A nanobody against a phage adenine methyltransferase

A tryptophan in a surface loop, with a proline beside it and an aspartate a few residues to either side, marked the site on the target, a phage N-6-adenine-methyltransferase from Spirabiliibacterium. The binder was a 115-residue nanobody. All structures, and all judgments of whether a change helped binding, were computed rather than measured.

Target sequence: MKAGKSIKLKPKDYWSTPRDVFKGIERITSLRFELDACANAQNTKCSQFITEQQNTLATEWGRNRAVFMNPPYSKPLPFVERAIRARDEEDCNVAVLLNADTSTRWFNLIAEHAQEIFFITQGRVAFLDYRTGKAIRRNNRPQLIACFYNDSHKPWLDGQVTHYIPLKELINA

Starting nanobody: EVQLVESGGGLVQAGESLRLSCAASGSIASMRLLGWYRQPPGKQREGVAAITRRGKLLYAESVKGRFAISKANAKNTVYLQMNSLRPEDTAVYYCKVIRKVKSYWGQGTQVTVSS

The two are predicted to dock like this:
């Protein structure tokens, strides 16, 4: 059996999500994440995680899990596809933290498949260097959170809902 | 584009039953959600019952045990069986489906329950 093709990662692909942002995402999605789909032992936000070597594109995520993913930003499309399959085939609830680049193919998938989209406004996520725990000099791109819910989570949503959430509200809510 | 037509509403006495139907213009087999909502007089629209794509049934607490949602894929129709009706169930009832990420609504059917 062949594993899925590995994607060679760039240094930026190892940026870590700040914990206050992670907790904010849990609050706005009403999820308590059980799996960090793109992590290592130093930067994981969950006790269970999938490393680069394990390759989240070729690994089962488990049925009915709440999953957080901050994927590599150099080639996001396969990771967005994987998140959608996790919702559709494994009944996962998935939140994906990505650049807010609406002109991309992977954003088209978000627009067509996500139940909620949160555009983070009035600031940019201050990603961390996972080796030191300290903020990386600057993030020059805005972010969004794309949410792919199974049938049981927020079932009363009226189709797709798009939000604009200021960074300060996300991290302090 | 999905068109939905509700039927089966009317005036009934408290304790009686009604069955609502919602005919869809296309296949309902793959919809993310098939549901019934209602708008009581002077109030906001609220969810009543739903069937998820995988067949899980959801009910508002106020109707559990009294209402039953079902569907017939071959007829592209969603049903709401409403038993033990109460005056507070008086509302316009709307059918809703979600295909992928878009919601489609019917025109509504009036249900009036008198004491």
């Amino acid at each position: 059996m062949k594993a899925g093709k590995s994607i060679k990662l760039k240094p930026k692909d190892y940026w870590s999500t700040p914990r206050d942002v992670f907790k904010g995402i849990e609050r706005i999605t009403s999820l308590r994440f059980e799996l960090d789909a793109c992590a290592n032992a130093q930067n994981t936000k969950c006790s269970q995680f999938i490393t680069e070597q394990q390759n989240t594109l070729a690994t089962e995520w488990g049925r009915n899990r709440a999953v957080f993913m901050n994927p590599p930003y150099s080639k996001p499309l396969p990771f967005v596809e994987r998140a959608i399959r996790a919702r559709d085939e494994e009944d996962c609830n998935v939140a994906v933290l990505l650049n807010a680049d609406t002109s991309t193919r992977w954003f088209n998938l978000i627009a067509e498949h996500a139940q909620e989209i949160f555009f983070i406004t009035q600031g940019r996520v201050a990603f961390l260097d996972y080796r030191t725990g300290k903020a990386i000099r600057r993030n020059n791109r805005p972010q969004l959170i794309a949410c792919f819910y199974n049938d049981s989570h927020k079932p009363w949503l009226d189709g797709q809902v798009t939000h604009y959430i200021p960074l300060k509200e996300l991290i302090n809510a | 584009e999905v068109q939905l037509v509700e039927s089966g509403g009317g005036l009934v006495q408290a304790g009686e039953s009604l069955r609502l139907s919602c005919a869809a213009s296309g296949s309902i087999a793959s919809m993310r959600l098939l549901g019934w909502y209602r708008q009581p007089p002077g109030k906001q629209r609220e969810g009543v019952a739903a069937i998820t794509r995988r067949g899980k049934l959801l009910y508002a607490e106020s109707v559990k045990g009294r209402f039953a949602i079902s569907k017939a894929n071959a007829k592209n129709t969603v049903y709401l069986q409403m038993n033990s009706l109460r005056p507070e169930d008086t509302a316009v009832y709307y059918c809703k489906v979600i295909r992928k990420v878009k919601s489609y609504w019917g025109q509504g059917t009036q249900v009036t329950v008198s004491s």

Numbering runs sequentially along each chain and follows no antibody scheme. At the start, the binder's Y37 and A50 lay against that tryptophan, W156. CDR1 touched the target's Q115, CDR2 met D91, D151, S152 and P155, and CDR3 spanned L157 to Q160 and the helical residues E112 and H113.

The first mutant carried L58→F in CDR2, and its predicted affinity rose. Leucine had touched only the target's P155, whereas phenylalanine covered S152 as well. Aromatic rings sit well against proline, which may explain the gain, although neighbors also shifted: the binder's R53 formed a salt bridge with target D151, while K56 lost its hydrogen bond to target S152. The change was kept.

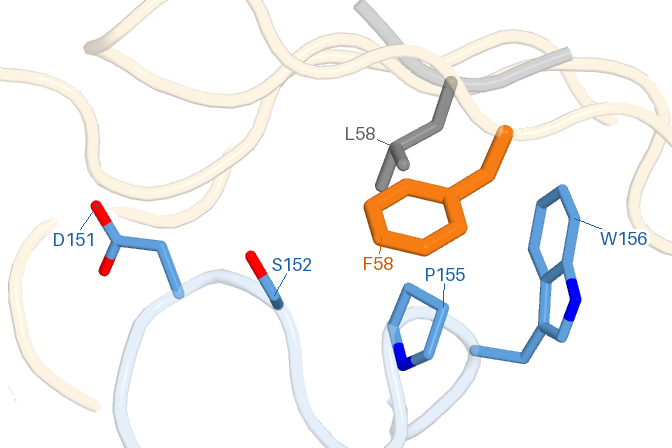
The binder's L58→F near target D151, S152, P155 and W156, with the old side chain gray, the new one orange and target residues blue. Throughout, dashed lines are the polar contacts of just the one model drawn; some don't hold up in repeat predictions, and the text doesn't count them.

With F58→Y and S103→N together, modelled affinity was far lower than that of the best design so far. The mutant could not be placed reliably on the target. Tyrosine added a hydroxyl to the ring beside target P155, and asparagine replaced a small serine that had hydrogen-bonded to target D158 and G159. Either might have crowded the interface.

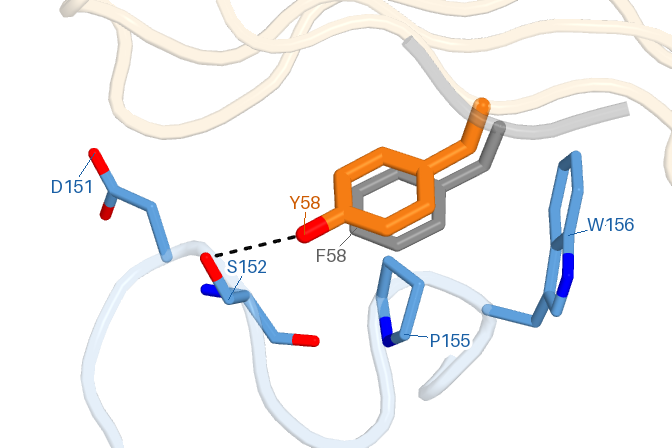
The binder's F58→Y near target S152, P155 and W156.

The mutant combining R53→E and F58→L was predicted to bind worse than the best design so far. Glutamate gave up the salt bridge and brought a like charge near target D151, while leucine touched target P155 and W156 but left S152. Both changes plausibly cost something, and new hydrogen bonds elsewhere in CDR2 apparently did not compensate.

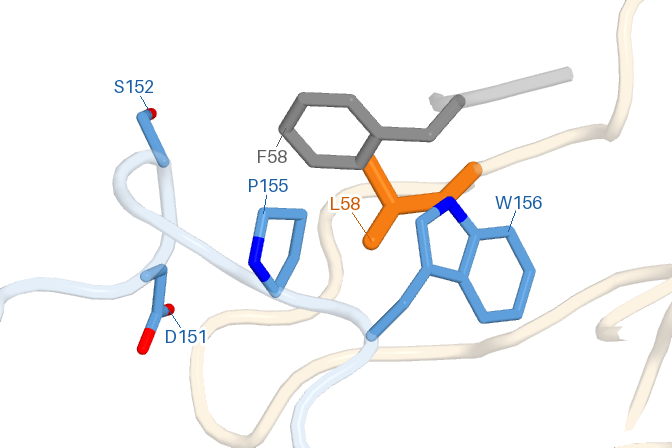
The binder's F58→L near target D151, S152, P155 and W156.

Given R32→S in CDR1, the nanobody was expected to bind less strongly. Arginine had paired with target D151 and hydrogen-bonded to the backbone of Y149. Serine scarcely reached D151, suggesting that this position needed length and positive charge.

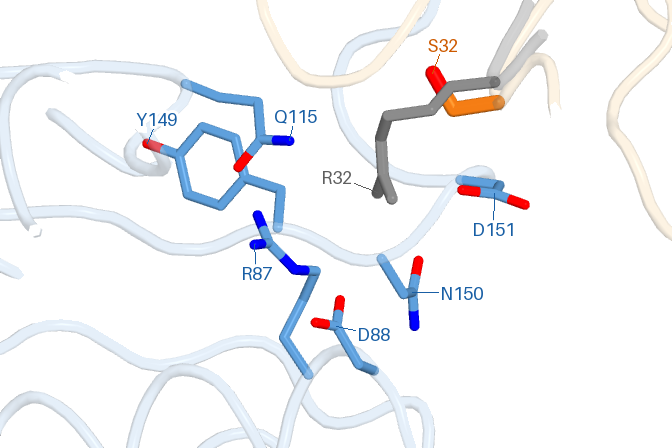
The binder's R32→S near target Q115, Y149, N150 and D151.

For I98→T in CDR3, the computed verdict was weakened binding. Isoleucine had only grazed target L157 and G159, and the smaller, more polar threonine made no lasting contact. The binder's R32 and W105 also lost contacts, so isoleucine may have helped hold the binding surface in shape.

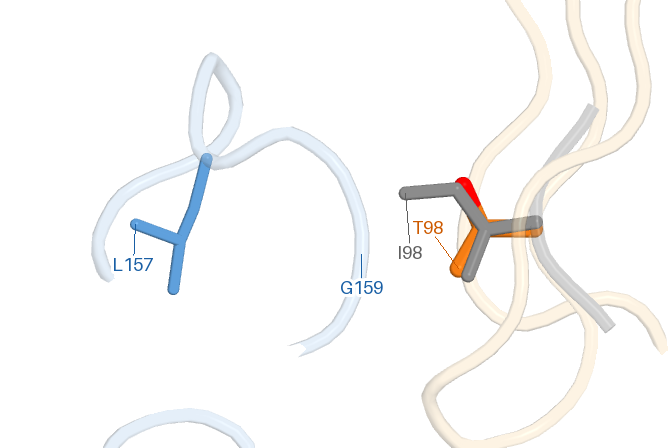
The binder's I98→T near target L157 and G159.

The F58→S mutant was a far weaker predicted binder than the best design so far. No dependable model of the complex emerged. Serine presumably offered too little nonpolar surface to replace the ring that had covered target S152 and P155.

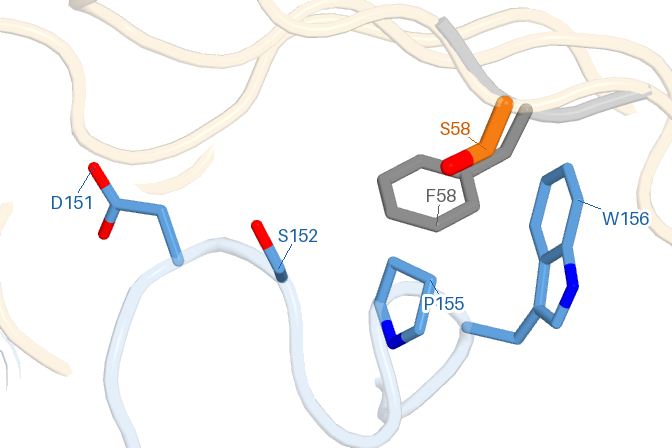
The binder's F58→S near target S152, P155 and W156.

When CDR3 was modified by V101→I, predicted affinity rose. Like valine, isoleucine rested against target E112, H113 and Q160 and shared a backbone-to-backbone hydrogen bond with Q160. With the partners unchanged, its extra carbon may simply have filled the space better. The binder's S103 lost a hydrogen bond to target G159, but I101 was carried forward alongside F58.

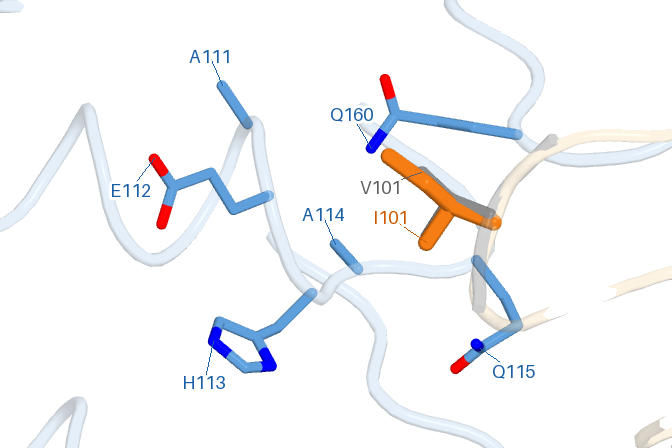
The binder's V101→I near target E112, H113 and Q160.

With R53→K in CDR2, computed affinity was lower than that of the best design so far. Lysine kept the positive charge, yet the salt bridge to target D151 dwindled to a glancing contact. Arginine's longer reach and broad guanidinium group probably mattered as well as its charge.

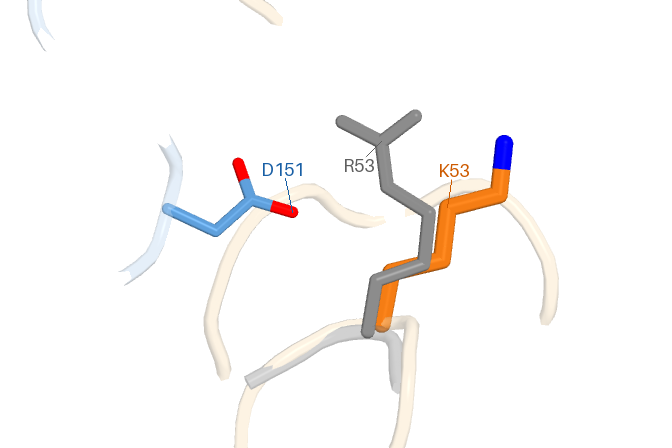
The binder's R53→K near target D151.

According to the prediction, the Y59→F mutant bound about as well as the best design so far. Either ring at this CDR2 position only brushed target W156, so the hydroxyl seemed to contribute little. Tyrosine was retained.

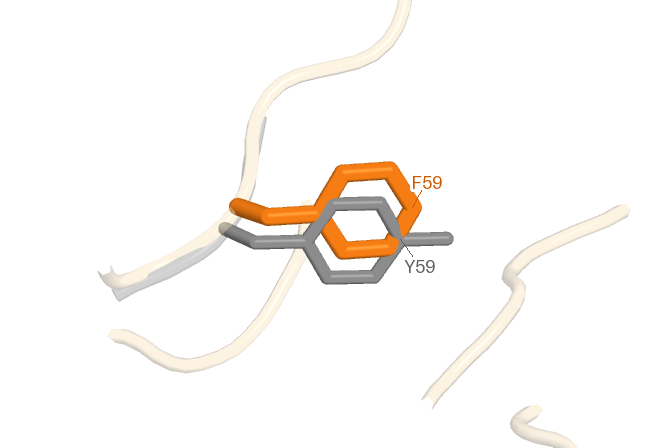
The binder's Y59→F, with no target residue close enough to be drawn.

Given T52→Q in CDR2, the nanobody was expected to bind far less strongly. Threonine had sat against target D151, and the mutant yielded no trustworthy arrangement of the two proteins. The longer glutamine may have crowded an aspartate already engaged by the binder's R32 and R53.

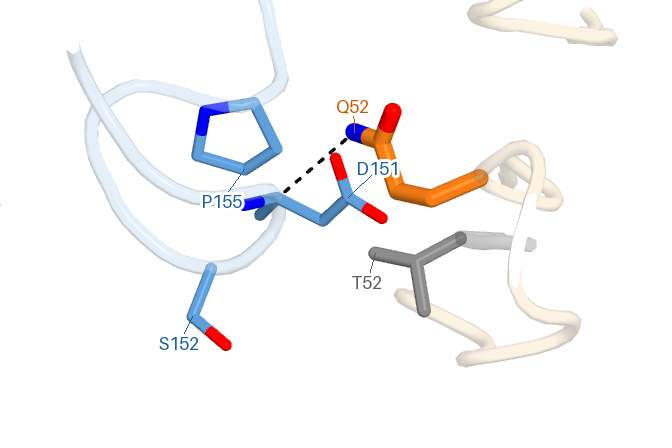
The binder's T52→Q near target D151, S152 and P155.

For I98→V, the prediction was weakened binding. The faint contacts with target L157 and G159 disappeared, although the binder's S103 regained its hydrogen bond to G159. Because nonpolar valine lost ground as threonine had, size seemed a likelier cause than polarity.

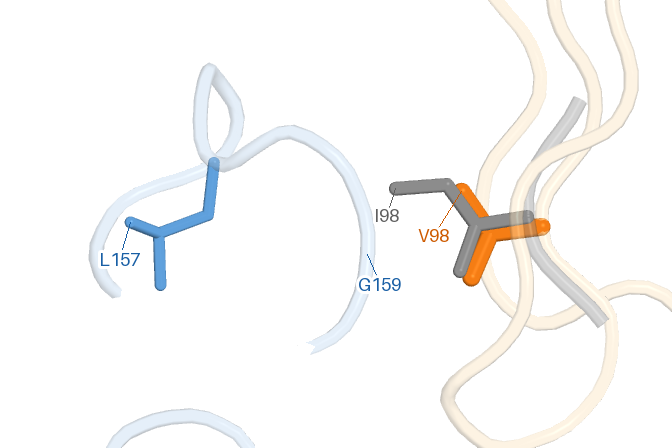
The binder's I98→V near target L157 and G159.

The mutant carrying R32→K and S103→A was a stronger predicted binder than the best design so far. Lysine preserved arginine's contact with target Q115, its salt bridge to D151 and its hydrogen bond to the N150 backbone, and added one to the Y149 backbone. Its ammonium group appeared well suited to this cluster of oxygens. Alanine still lay against target D158, without serine's hydrogen bond. Neither change was tested alone, so neither could be credited, and both were kept.

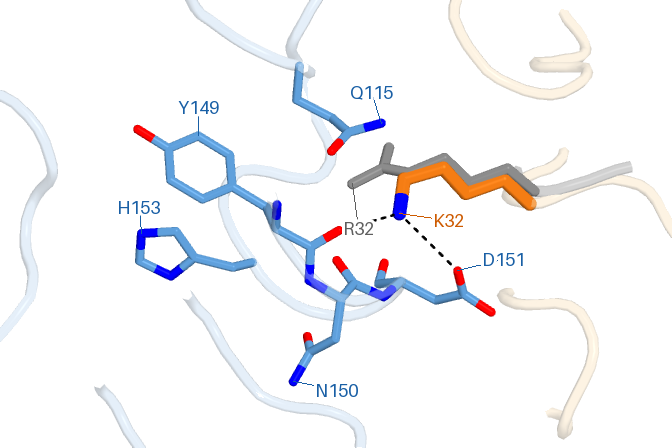
The binder's R32→K near target Q115, Y149, N150 and D151.

When CDR2 was modified by K56→T, predicted affinity held roughly steady. Lysine had leaned on target S152, which threonine hardly touched, so that contact seemed dispensable. The change was not adopted.

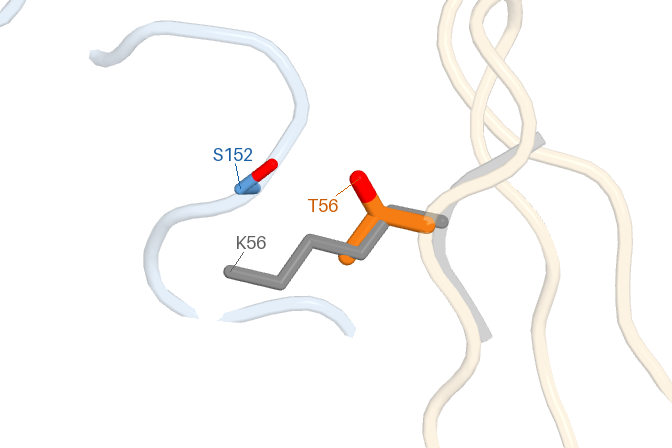
The binder's K56→T near target S152.

With I101→F, modelled affinity was far lower than that of the best design so far. No convincing bound structure was found. The space beside target E112, H113 and Q160 had accepted two compact, branched side chains, and a rigid ring probably overfilled it, perhaps disturbing the backbone hydrogen bond too.

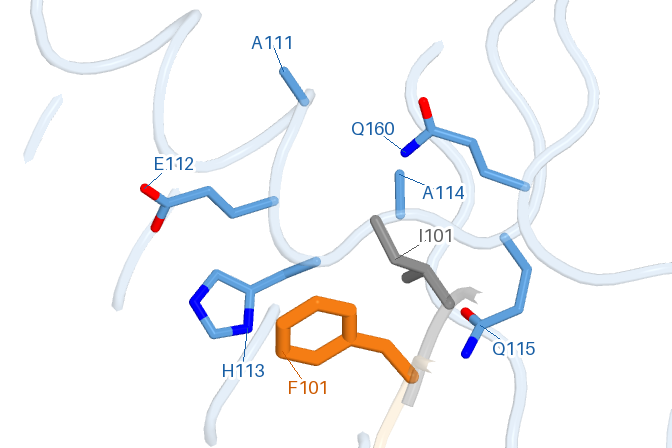
The binder's I101→F near target E112, H113 and Q160.

The mutant with F58→L alone was predicted to bind far worse than the best design so far. Its position on the target was uncertain. Removing the ring from target S152 and P155 could account for the direction, but the contacts did not explain the size of the loss, since earlier designs with leucine had settled on the site.

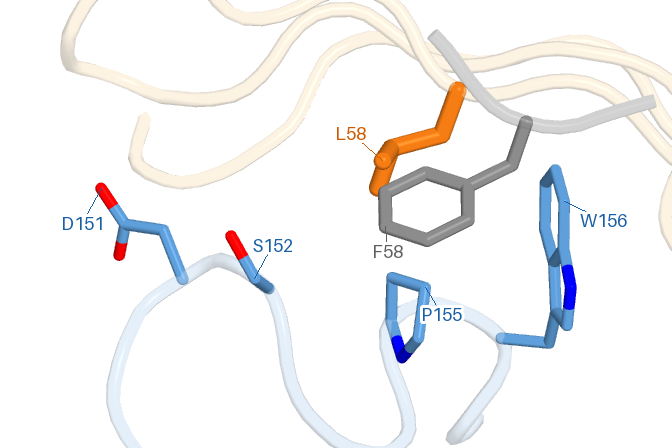
The binder's F58→L near target S152, P155 and W156.

Given K100→R in CDR3, the nanobody was expected to bind about as strongly as before. Lysine had skimmed target Q115, whereas arginine hydrogen-bonded to the backbone of target E112. That bond may have been worth little more than the bonds to water it replaced, and lysine stayed.

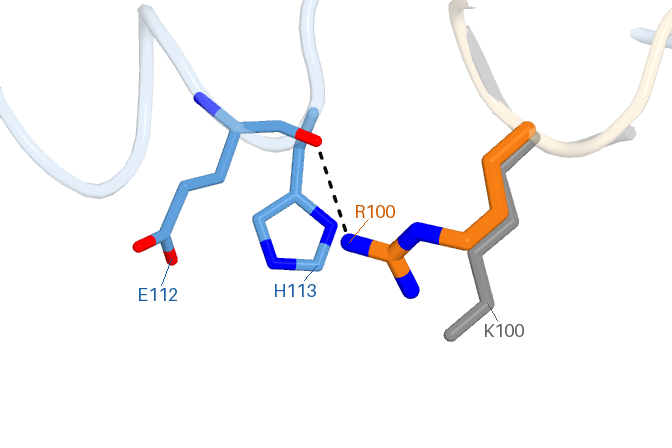
The binder's K100→R near target E112 and H113.

The best design overall carried R32→K, L58→F, V101→I and S103→A. It was predicted to bind far better than the starting nanobody, with a confidently modelled interface.

Final nanobody: EVQLVESGGGLVQAGESLRLSCAASGSIASMKLLGWYRQPPGKQREGVAAITRRGKLFYAESVKGRFAISKANAKNTVYLQMNSLRPEDTAVYYCKVIRKIKAYWGQGTQVTVSS

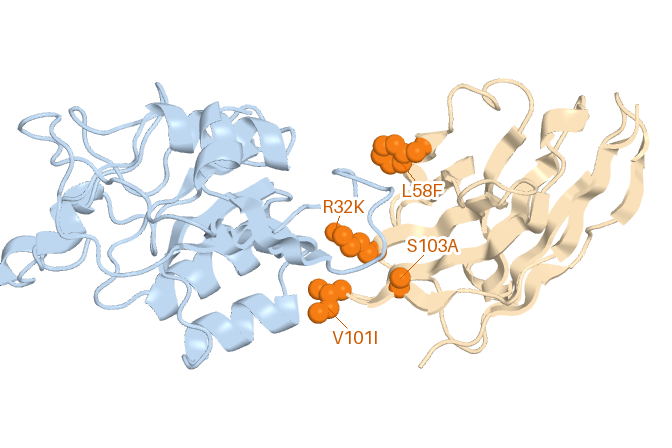
The whole final complex, with the target pale blue, the binder pale orange and side chains that differ from the start as orange spheres.

The predictions favored a binder that met this target in three places. Around target D151, they favored long, positive side chains, K32 and R53, with compact T52 close by. Over target S152 and P155, they favored phenylalanine at 58. Against target E112, H113 and Q160, they favored isoleucine at 101, with its backbone bonded to Q160. Isoleucine was also preferred at 98 despite its slight contact, while binder positions 56, 59 and 100 tolerated the changes tried and 103 accepted alanine. The binder's Y37 and A50 remained against target W156, but their importance went untested. The changes to avoid, on these predictions, were a short neutral residue at 32, a longer one at 52, loss of arginine at 53, loss of the ring at 58, a smaller residue at 98 and a bulky ring at 101.